# An antibody Fv against the RNA-binding protein KhpA

The starting design was an antibody Fv that lay across the helices and an exposed strand of bacterial KhpA. All structures and outcomes here were computed, and the rankings reflect predicted interface quality rather than measured affinity.

Target: MKELLHYIVEFLVDSPKEIQITEVKGEGTLILELAVKPDDIGKVIGREGQTVRAIRTILNAASGNTGKRVVLEILE

Starting Fv: VH: QVQLVQSGAEVKKPGSSVKVSCKVSGGNVKRFAVNWVRQAPGQGLEWMGRISLSYGTTNYAQKFQGRVTITADESTSTAYMELSSLRSEDTAVYYCARLPITYGFAIWGQGTMVTVSS VL: DIQMTQSPSSLSASVGDRVTITCQASQDIFDMLNWYQHKPGKAPNLLISDADLLHTGVPSRFSGSGSGTHFTFTISSLQPEDIATYYCQHNLDFPRVTFGQGTKLEIK

Predicted structure:
Amino acid sequence: MKELLHYIVEFLVDSPKEIQITEVKGEGTLILELAVKPDDIGKVIGREGQTVRAIRTILNAASGNTGKRVVLEILE
Amino acid sequence: QVQLVQSGAEVKKPGSSVKVSCKVSGGNVKRFAVNWVRQAPGQGLEWMGRISLSYGTTNYAQKFQGRVTITADESTSTAYMELSSLRSEDTAVYYCARLPITYGFAIWGQGTMVTVSS
Amino acid sequence: DIQMTQSPSSLSASVGDRVTITCQASQDIFDMLNWYQHKPGKAPNLLISDADLLHTGVPSRFSGSGSGTHFTFTISSLQPEDIATYYCQHNLDFPRVTFGQGTKLEIK
């Protein structure tokens, strides 16, 4: 899951070396905390939120095999 | 600790305009979008629009398009919402807020009462 | 626009009661639904994200469930401090933010 998110975001941002993803494990839940360079936050969100919505859709679809709910948190 | 501090209550006449300020204290107005949400007496929460300086975008709810202007000043770390052509039904508490894009914390201003009376 | 309809619009219950509020979306919003508590004279307070995730510090008597178009919010044992109006909210069509019309909860 973390690797999938990193790959997607790596394609979206201008400063891929600044990507930080932290997994926070809970009972039945995996929170992916995403930090990017501030100037790249808009590229992850996308125009009218389309990009971040697509990312959440992919993560939700991919999570069915893990038995855990995957939640995206974008750190500011 | 980031806080949103709003300007004080206002009493306005119909047909006039109001401009409410929202100062980002302990942070920077460029770090997140500032949303504006109002609640008229006996009514629910109603999103009006937002501004994102990092994105360079401003978005308005269709209901307020043409009457609302949302701006921000990075040098003073302050967002503004101006509502024109005021009517009695615009009497409400107006909030500025950081609303999470996904999972995350919400931060709300204390609210600004705007009363429109003849 | 994706409409949100809450039911009931208001209700009265006794301390200790189980309270259930529902929210219906006009289109599939997956799990992208939040629940807010709004007490008179205070700013709204985010209780639940993504249909069922309690925020830190929110009492465990609050819970949420659902996906797609039908969502529920439950208070397992109503307390006097739970007097508030409760809103569901989604932002599937970001940057737009949509609140339900609210459910006013009173204590008998």
């Amino acid at each position: 899951m973390k690797e999938l998110l990193h790959y997607i975001v790596e394609f979206l941002v201008d400063s891929p070396k600044e990507i930080q993803i932290t997994e926070v494990k809970g009972e039945g839940t995996l929170i992916l905390e995403l930090a990017v360079k501030p100037d790249d936050i808009g590229k992850v969100i996308g125009r009218e939120g389309q990009t971040v919505r697509a990312i959440r859709t992919i993560l939700n679809a991919a999570s069915g095999n893990t038995g855990k709910r995957v939640v995206l948190e974008i750190l500011e | 600790q980031v806080q949103l501090v709003q300007s004080g209550a206002e009493v306005k006449k119909p047909g006039s305009s109001v401009k409410v300020s929202c100062k980002v204290s302990g942070g920077n107005v460029k770090r997140f979008a500032v949303n504006w949400v109002r609640q008229a007496p006996g009514q629910g929460l109603e999103w009006m629009g937002r501004i994102s300086l990092s994105y360079g975008t401003t978005n308005y709810a269709q209901k307020f398009q043409g009457r609302v202007t949302i701006t921000a000043d990075e040098s003073t770390s302050t967002a503004y919402m101006e509502l024109s052509s005021l009517r009695s039904e615009d009497t409400a508490v107006y909030y500025c807020a950081r609303l999470p894009i996904t999972y995350g914390f919400a931060i709300w201003g204390q609210g600004t009462m705007v009363t429109v009376s003849s | 626009d994706i409409q949100m309809t809450q039911s009931p619009s208001s209700l009265s219950a006794s301390v200790g009661d189980r309270v259930t509020i529902t929210c219906q979306a006009s289109q599939d919003i997956f799990d992208m639904l939040n629940w807010y508590q709004h007490k008179p004279g205070k700013a709204p307070n985010l209780l639940i994200s993504d249909a069922d995730l309690l925020h830190t510090g929110v009492p465990s008597r609050f819970s949420g469930s659902g996906s797609g178009t039908h969502f529920t919010f439950t208070i397992s044992s109503l307390q006097p401090e739970d007097i508030a109006t409760y809103y569901c909210q989604h932002n599937l069509d970001f940057p737009r933010v949509t609140f339900g019309q609210g459910t006013k909860l009173e204590i008998k």

Antibody residues carry H: or L: and are numbered sequentially along each chain; unprefixed residues belong to KhpA.

CDR-H3 held the centre. H:Ile101 rested on Ile45, while H:Thr102 and H:Tyr103 hydrogen-bonded to the strand backbone at Leu72. On one side, L:Asp31, L:Asp50 and L:Asp52 faced the basic pair Arg56 and Arg69. Elsewhere, H:Arg98 paired with the C-terminal Glu76, and H:Tyr55 lay against Gly42 and Gly46.

## Design 1: L:Phe30→Tyr

With L:Phe30→Tyr, predicted binding was unchanged. Neither ring made steady contact with KhpA from this CDR-L1 position, so the added hydroxyl had no evident partner.

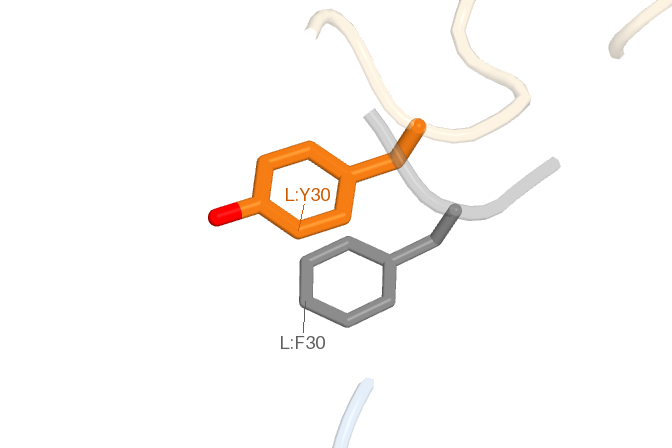
L:Phe30→Tyr, with the old side chain gray and the new one orange; target residues, blue in these close-ups, are too distant to appear here. In every panel, a dashed line is a polar contact in that particular model; some don't hold up in repeat predictions, and the text doesn't count them.

## Design 2: L:Phe94→Tyr

L:Phe94→Tyr was predicted to be neutral. In CDR-L3, phenylalanine had covered Ile45 and Gly49, whereas tyrosine kept only Ile45. The starting design remained the running best.

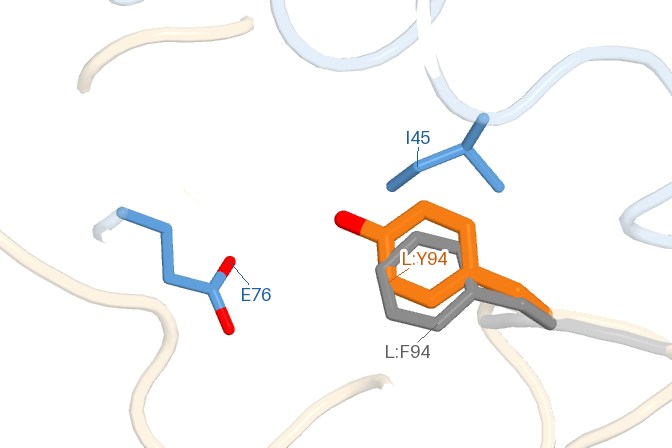
L:Phe94→Tyr near Ile45 and Glu76, with the old binder laid onto the new pose.

## Design 3: H:Tyr103→Lys, L:Leu53→Ile, L:Leu92→Asp

Together, H:Tyr103→Lys, L:Leu53→Ile and L:Leu92→Asp ranked far worse. The original residues had packed against Val71 and Glu73, Arg69 and Val71, and Arg53, respectively. The new complex could not be placed reliably. Disturbing the hydrophobic cover over Val71 is a plausible cause, but no single replacement can be blamed.

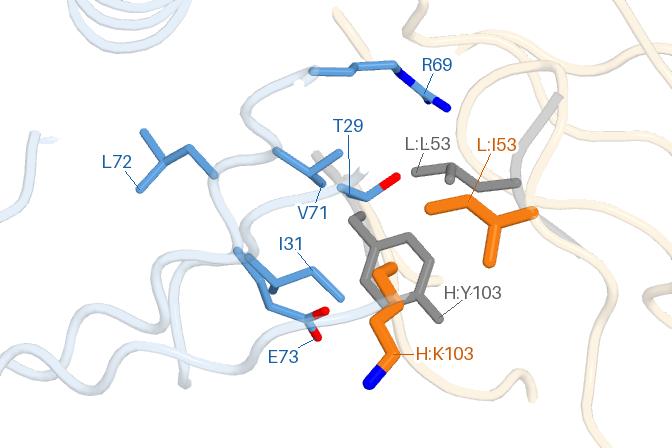
H:Tyr103→Lys and L:Leu53→Ile, shown with Ile31, Arg69, Val71, Leu72 and Glu73.

## Design 4: H:Arg31→Trp, L:Asp93→Asn, L:Phe94→Leu

The combination of H:Arg31→Trp, L:Asp93→Asn and L:Phe94→Leu was computed to be unfavorable. The arginine and aspartate had only grazed the target, while the phenylalanine had supplied real packing at Ile45. Losing that ring may have mattered, although the new pose was too uncertain to show it.

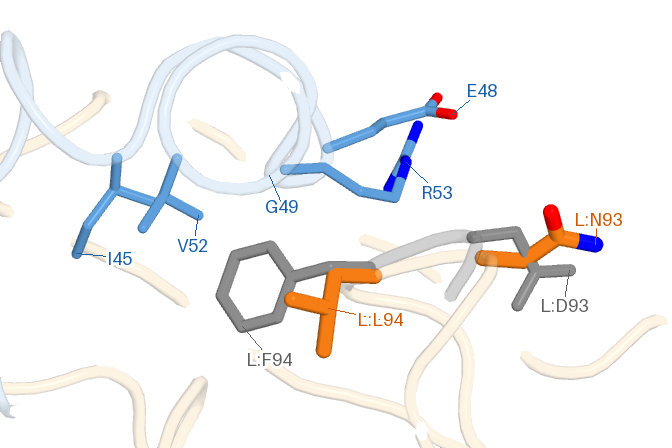
L:Phe94→Leu and L:Asp93→Asn, shown with Ile45, Glu48, Gly49, Val52 and Arg53.

## Design 5: H:Tyr55→Ile, H:Thr102→Ser, L:Pro95→Leu

H:Tyr55→Ile, H:Thr102→Ser and L:Pro95→Leu left the ranking about where it was. Isoleucine exchanged the tyrosine's glycine contacts for Ile45 and Arg47. Serine preserved the hydrogen bond to Leu72, as a small hydroxyl side chain can, and leucine met Glu48 as proline had. L:Phe94 gained Val52, but L:Asp31 lost its salt bridge to Arg56. None of these replacements was kept.

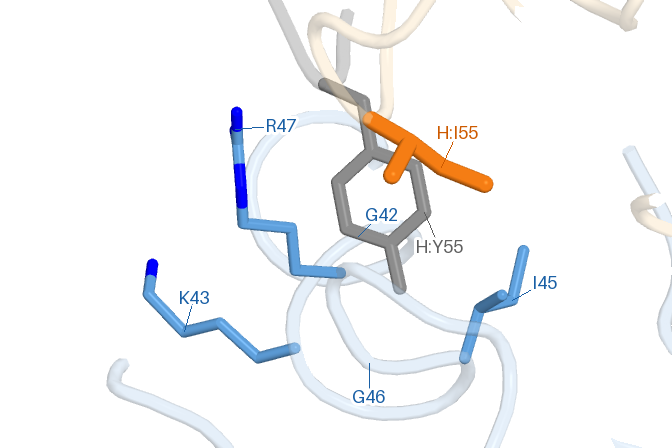
H:Tyr55→Ile beside Gly42, Lys43, Ile45, Gly46 and Arg47.

## Design 6: H:Tyr55→Ser, L:Phe30→Tyr, L:Phe94→Tyr

With H:Tyr55→Ser, L:Phe30→Tyr and L:Phe94→Tyr, the modelled interface improved greatly, and this became the running best. Serine gave up the CDR-H2 contacts with Gly42 and Gly46. L:Tyr30 now leaned on Arg53, and L:Tyr94 packed against Ile41 and Ile45 while hydrogen-bonding to Glu76. H:Arg31 also reached the Val36 backbone.

Each light-chain tyrosine had been neutral alone. Removing the bulky heavy-chain ring may have let the Fv settle where they became useful, but serine was never tested by itself, so the gain belongs to the combination.

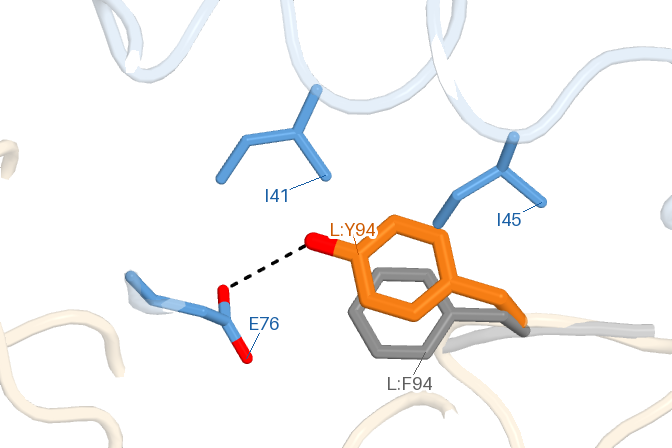
L:Phe94→Tyr with Ile41, Ile45 and Glu76, the old binder laid onto the new pose.

## Design 7: H:Ala33→Arg

Predicted binding was reduced by H:Ala33→Arg. Alanine in CDR-H1 had scarcely reached Glu76; arginine packed against it and formed a backbone hydrogen bond. However, H:Arg50 lost its salt bridge to that glutamate. A second large cation probably displaced an existing partner, a cost that new CDR-H3 contacts with Ile41 and Ile74 did not offset.

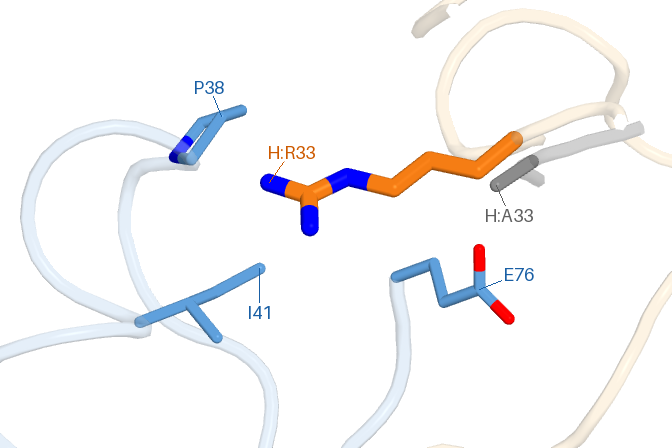
H:Ala33→Arg near Pro38, Ile41 and Glu76.

## Design 8: H:Ile101→Arg

H:Ile101→Arg ranked worse than the running best. Isoleucine had fitted among Ile45, Ile74 and Glu76, whereas arginine retained only Ile45 and made no salt bridge. This largely hydrophobic spot appears to suit a compact, branched side chain better than a long, charged one.

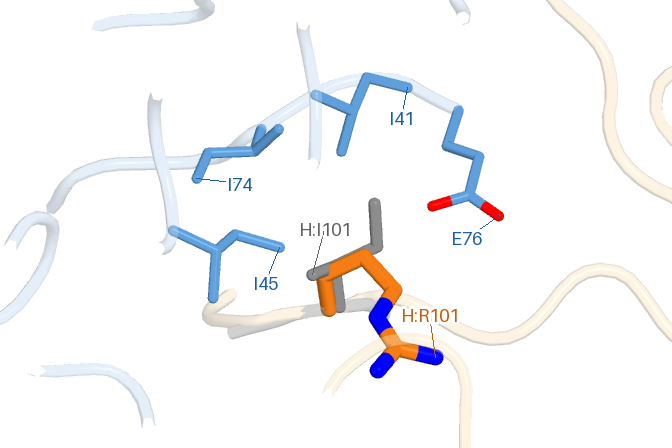
H:Ile101→Arg among Ile41, Ile45, Ile74 and Glu76.

## Design 9: H:Ser54→Arg, H:Thr102→Ile, L:Leu53→Gly

The modelled interface deteriorated with H:Ser54→Arg, H:Thr102→Ile and L:Leu53→Gly. Arginine reached Pro38 and the backbones of Val36 and Glu76, but H:Arg31 lost its hold on Val36 and Pro38. Isoleucine added packing on Ile74 at the expense of threonine's hydrogen bond to Leu72, and glycine abandoned Val71. Any of these losses could have contributed.

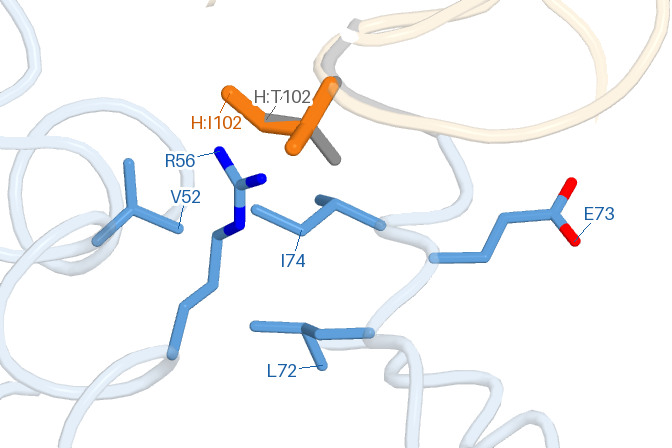
H:Thr102→Ile with Val52, Arg56, Leu72, Glu73 and Ile74.

## Design 10: H:Arg31→Tyr

H:Arg31→Tyr was predicted to be beneficial and was carried into the running best. Arginine had bonded to the Val36 backbone and touched Pro38 and Glu76. Tyrosine lay along Val36, Lys37 and Pro38 and hydrogen-bonded to Glu18, which also gained a salt bridge from H:Lys30. A flat ring with a polar tip seems well matched to this edge, where it can both pack and reach a carboxylate.

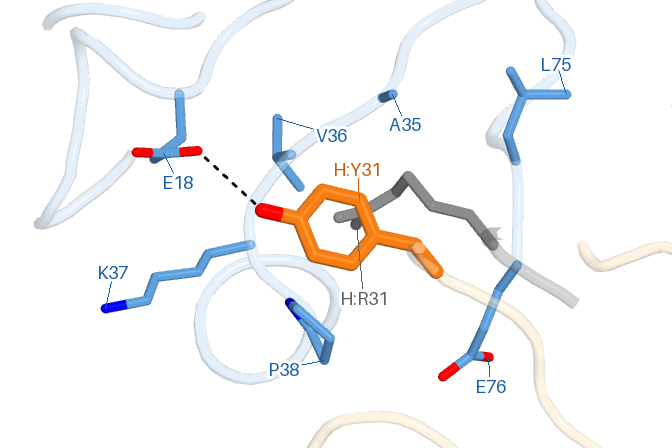
H:Arg31→Tyr, shown with Glu18, Val36, Lys37, Pro38 and Glu76.

## Design 11: H:Ser55→Lys, H:Tyr103→His, L:Leu53→Ala

H:Ser55→Lys, H:Tyr103→His and L:Leu53→Ala were jointly predicted to be deleterious. Lysine gained a salt bridge to Asp39. Histidine, however, kept Val71 without reaching Ile31, and alanine gave up leucine's packing on Arg69 and Val71. Thinner coverage of the strand surface may have outweighed the new charge pair.

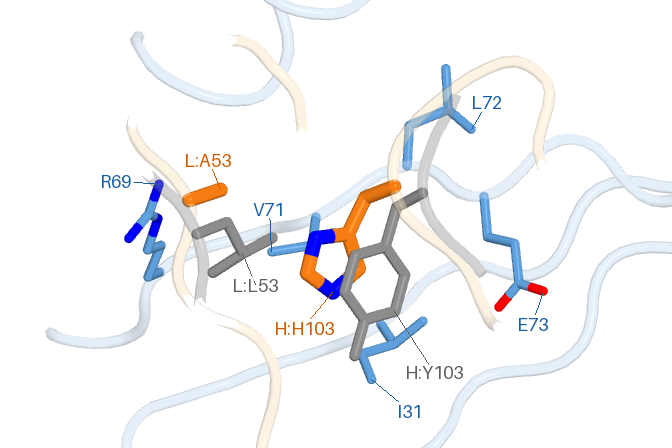
H:Tyr103→His and L:Leu53→Ala near Ile31, Arg69, Val71, Leu72 and Glu73.

## Design 12: H:Thr57→Asp

H:Thr57→Asp ranked about level with the running best and was not kept. Threonine had only brushed Asp39, and aspartate brought a like charge close to it. Solvent may have softened the repulsion at this peripheral CDR-H2 position.

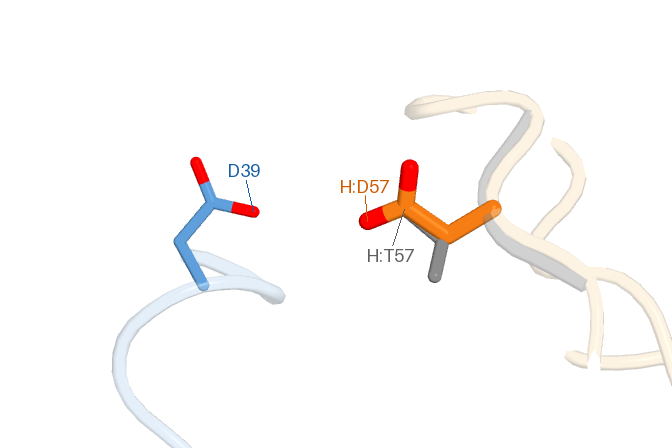
H:Thr57→Asp beside Asp39.

## Design 13: H:Ser52→Val, L:Asp52→Gln, L:Leu92→Phe

Combining H:Ser52→Val, L:Asp52→Gln and L:Leu92→Phe reduced predicted binding. Valine made fuller contact with Pro38, and phenylalanine met Glu48 as leucine had. The clearest loss was the Arg69 salt bridge, which neutral glutamine could not supply, although its effect was not isolated.

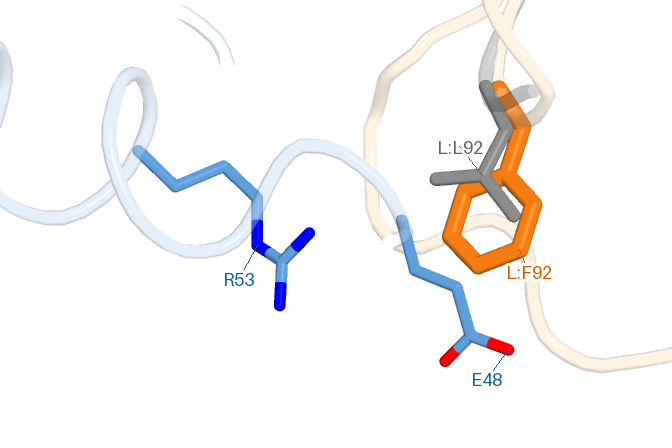
L:Leu92→Phe near Glu48 and Arg53.

## Design 14: L:Asp50→Glu

The modelled interface improved with L:Asp50→Glu, giving a new running best. Aspartate in CDR-L2 had paired with Arg56 alone; glutamate packed against Arg56 and formed salt bridges to both it and Arg69. The extra methylene probably gave the same charge enough reach to serve both arginines.

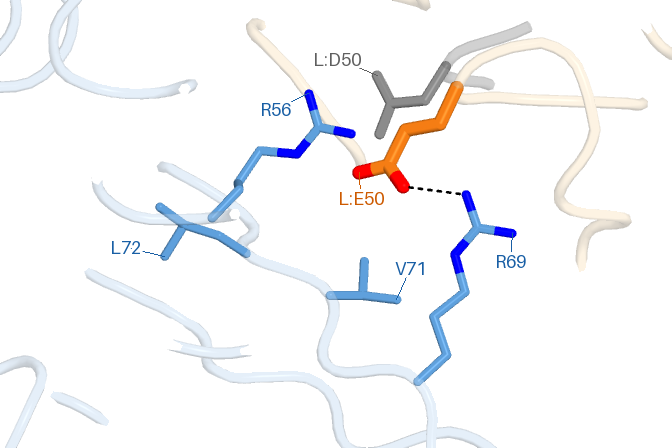
L:Asp50→Glu with Arg56, Arg69, Val71 and Leu72.

## Design 15: L:Met32→His

L:Met32→His left predicted binding unchanged and was not kept. Histidine retained methionine's packing on Arg53 and added a hydrogen bond, while H:Thr102 traded its Val52 contact for a bond to the Ile74 backbone. An exposed hydrogen bond competes with water, which may explain the lack of gain.

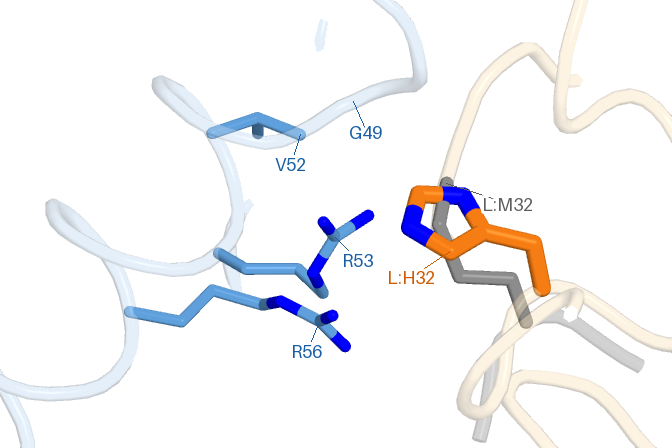
L:Met32→His near Gly49, Val52, Arg53 and Arg56.

## The final design

Design 14 was the overall best, ranking far better than the start with a confidently predicted interface. It carried H:Arg31→Tyr, H:Tyr55→Ser, L:Phe30→Tyr, L:Asp50→Glu and L:Phe94→Tyr.

Final Fv: VH: QVQLVQSGAEVKKPGSSVKVSCKVSGGNVKYFAVNWVRQAPGQGLEWMGRISLSSGTTNYAQKFQGRVTITADESTSTAYMELSSLRSEDTAVYYCARLPITYGFAIWGQGTMVTVSS VL: DIQMTQSPSSLSASVGDRVTITCQASQDIYDMLNWYQHKPGKAPNLLISEADLLHTGVPSRFSGSGSGTHFTFTISSLQPEDIATYYCQHNLDYPRVTFGQGTKLEIK

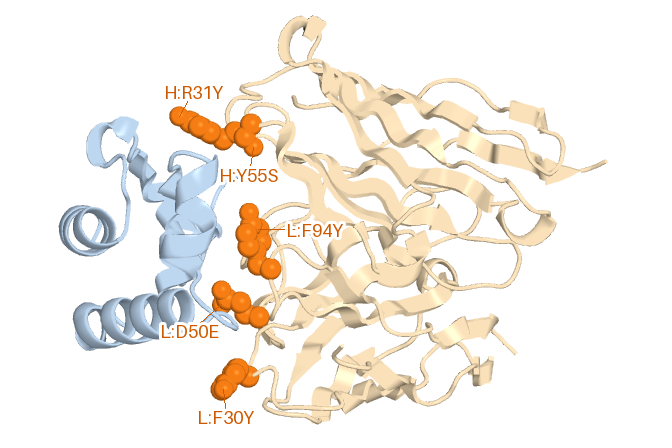
The final complex, with KhpA pale blue, the Fv pale orange and side chains that differ from the start as orange spheres.

## What KhpA wants from a binder

The predictions favor a hydrophobic centre flanked by matched charges. H:Ile101 and L:Tyr94 covered Ile41 and Ile45, while H:Tyr103 and L:Leu53 covered Val71. A hydroxyl at H:102 suited the exposed Leu72 backbone. The basic Arg56 and Arg69 called for carboxylates at L:31, L:50 and L:52, with glutamate preferred at L:50. On the acidic side, H:Arg50, H:Arg98 and H:Lys30 met Glu76, Glu73 and Glu18, respectively.

At the edges, the models favor tyrosine at H:31 and, as a set, a small residue at H:55 with tyrosines at L:30 and L:94. They disfavor arginine at H:101 or H:33. Designs that trimmed the cover over Val71, or removed the hydroxyl at H:102 or the charge at L:52, also ranked worse, though always alongside other replacements. New contacts were a poor bargain in these predictions when they came at the cost of established central packing or salt bridges.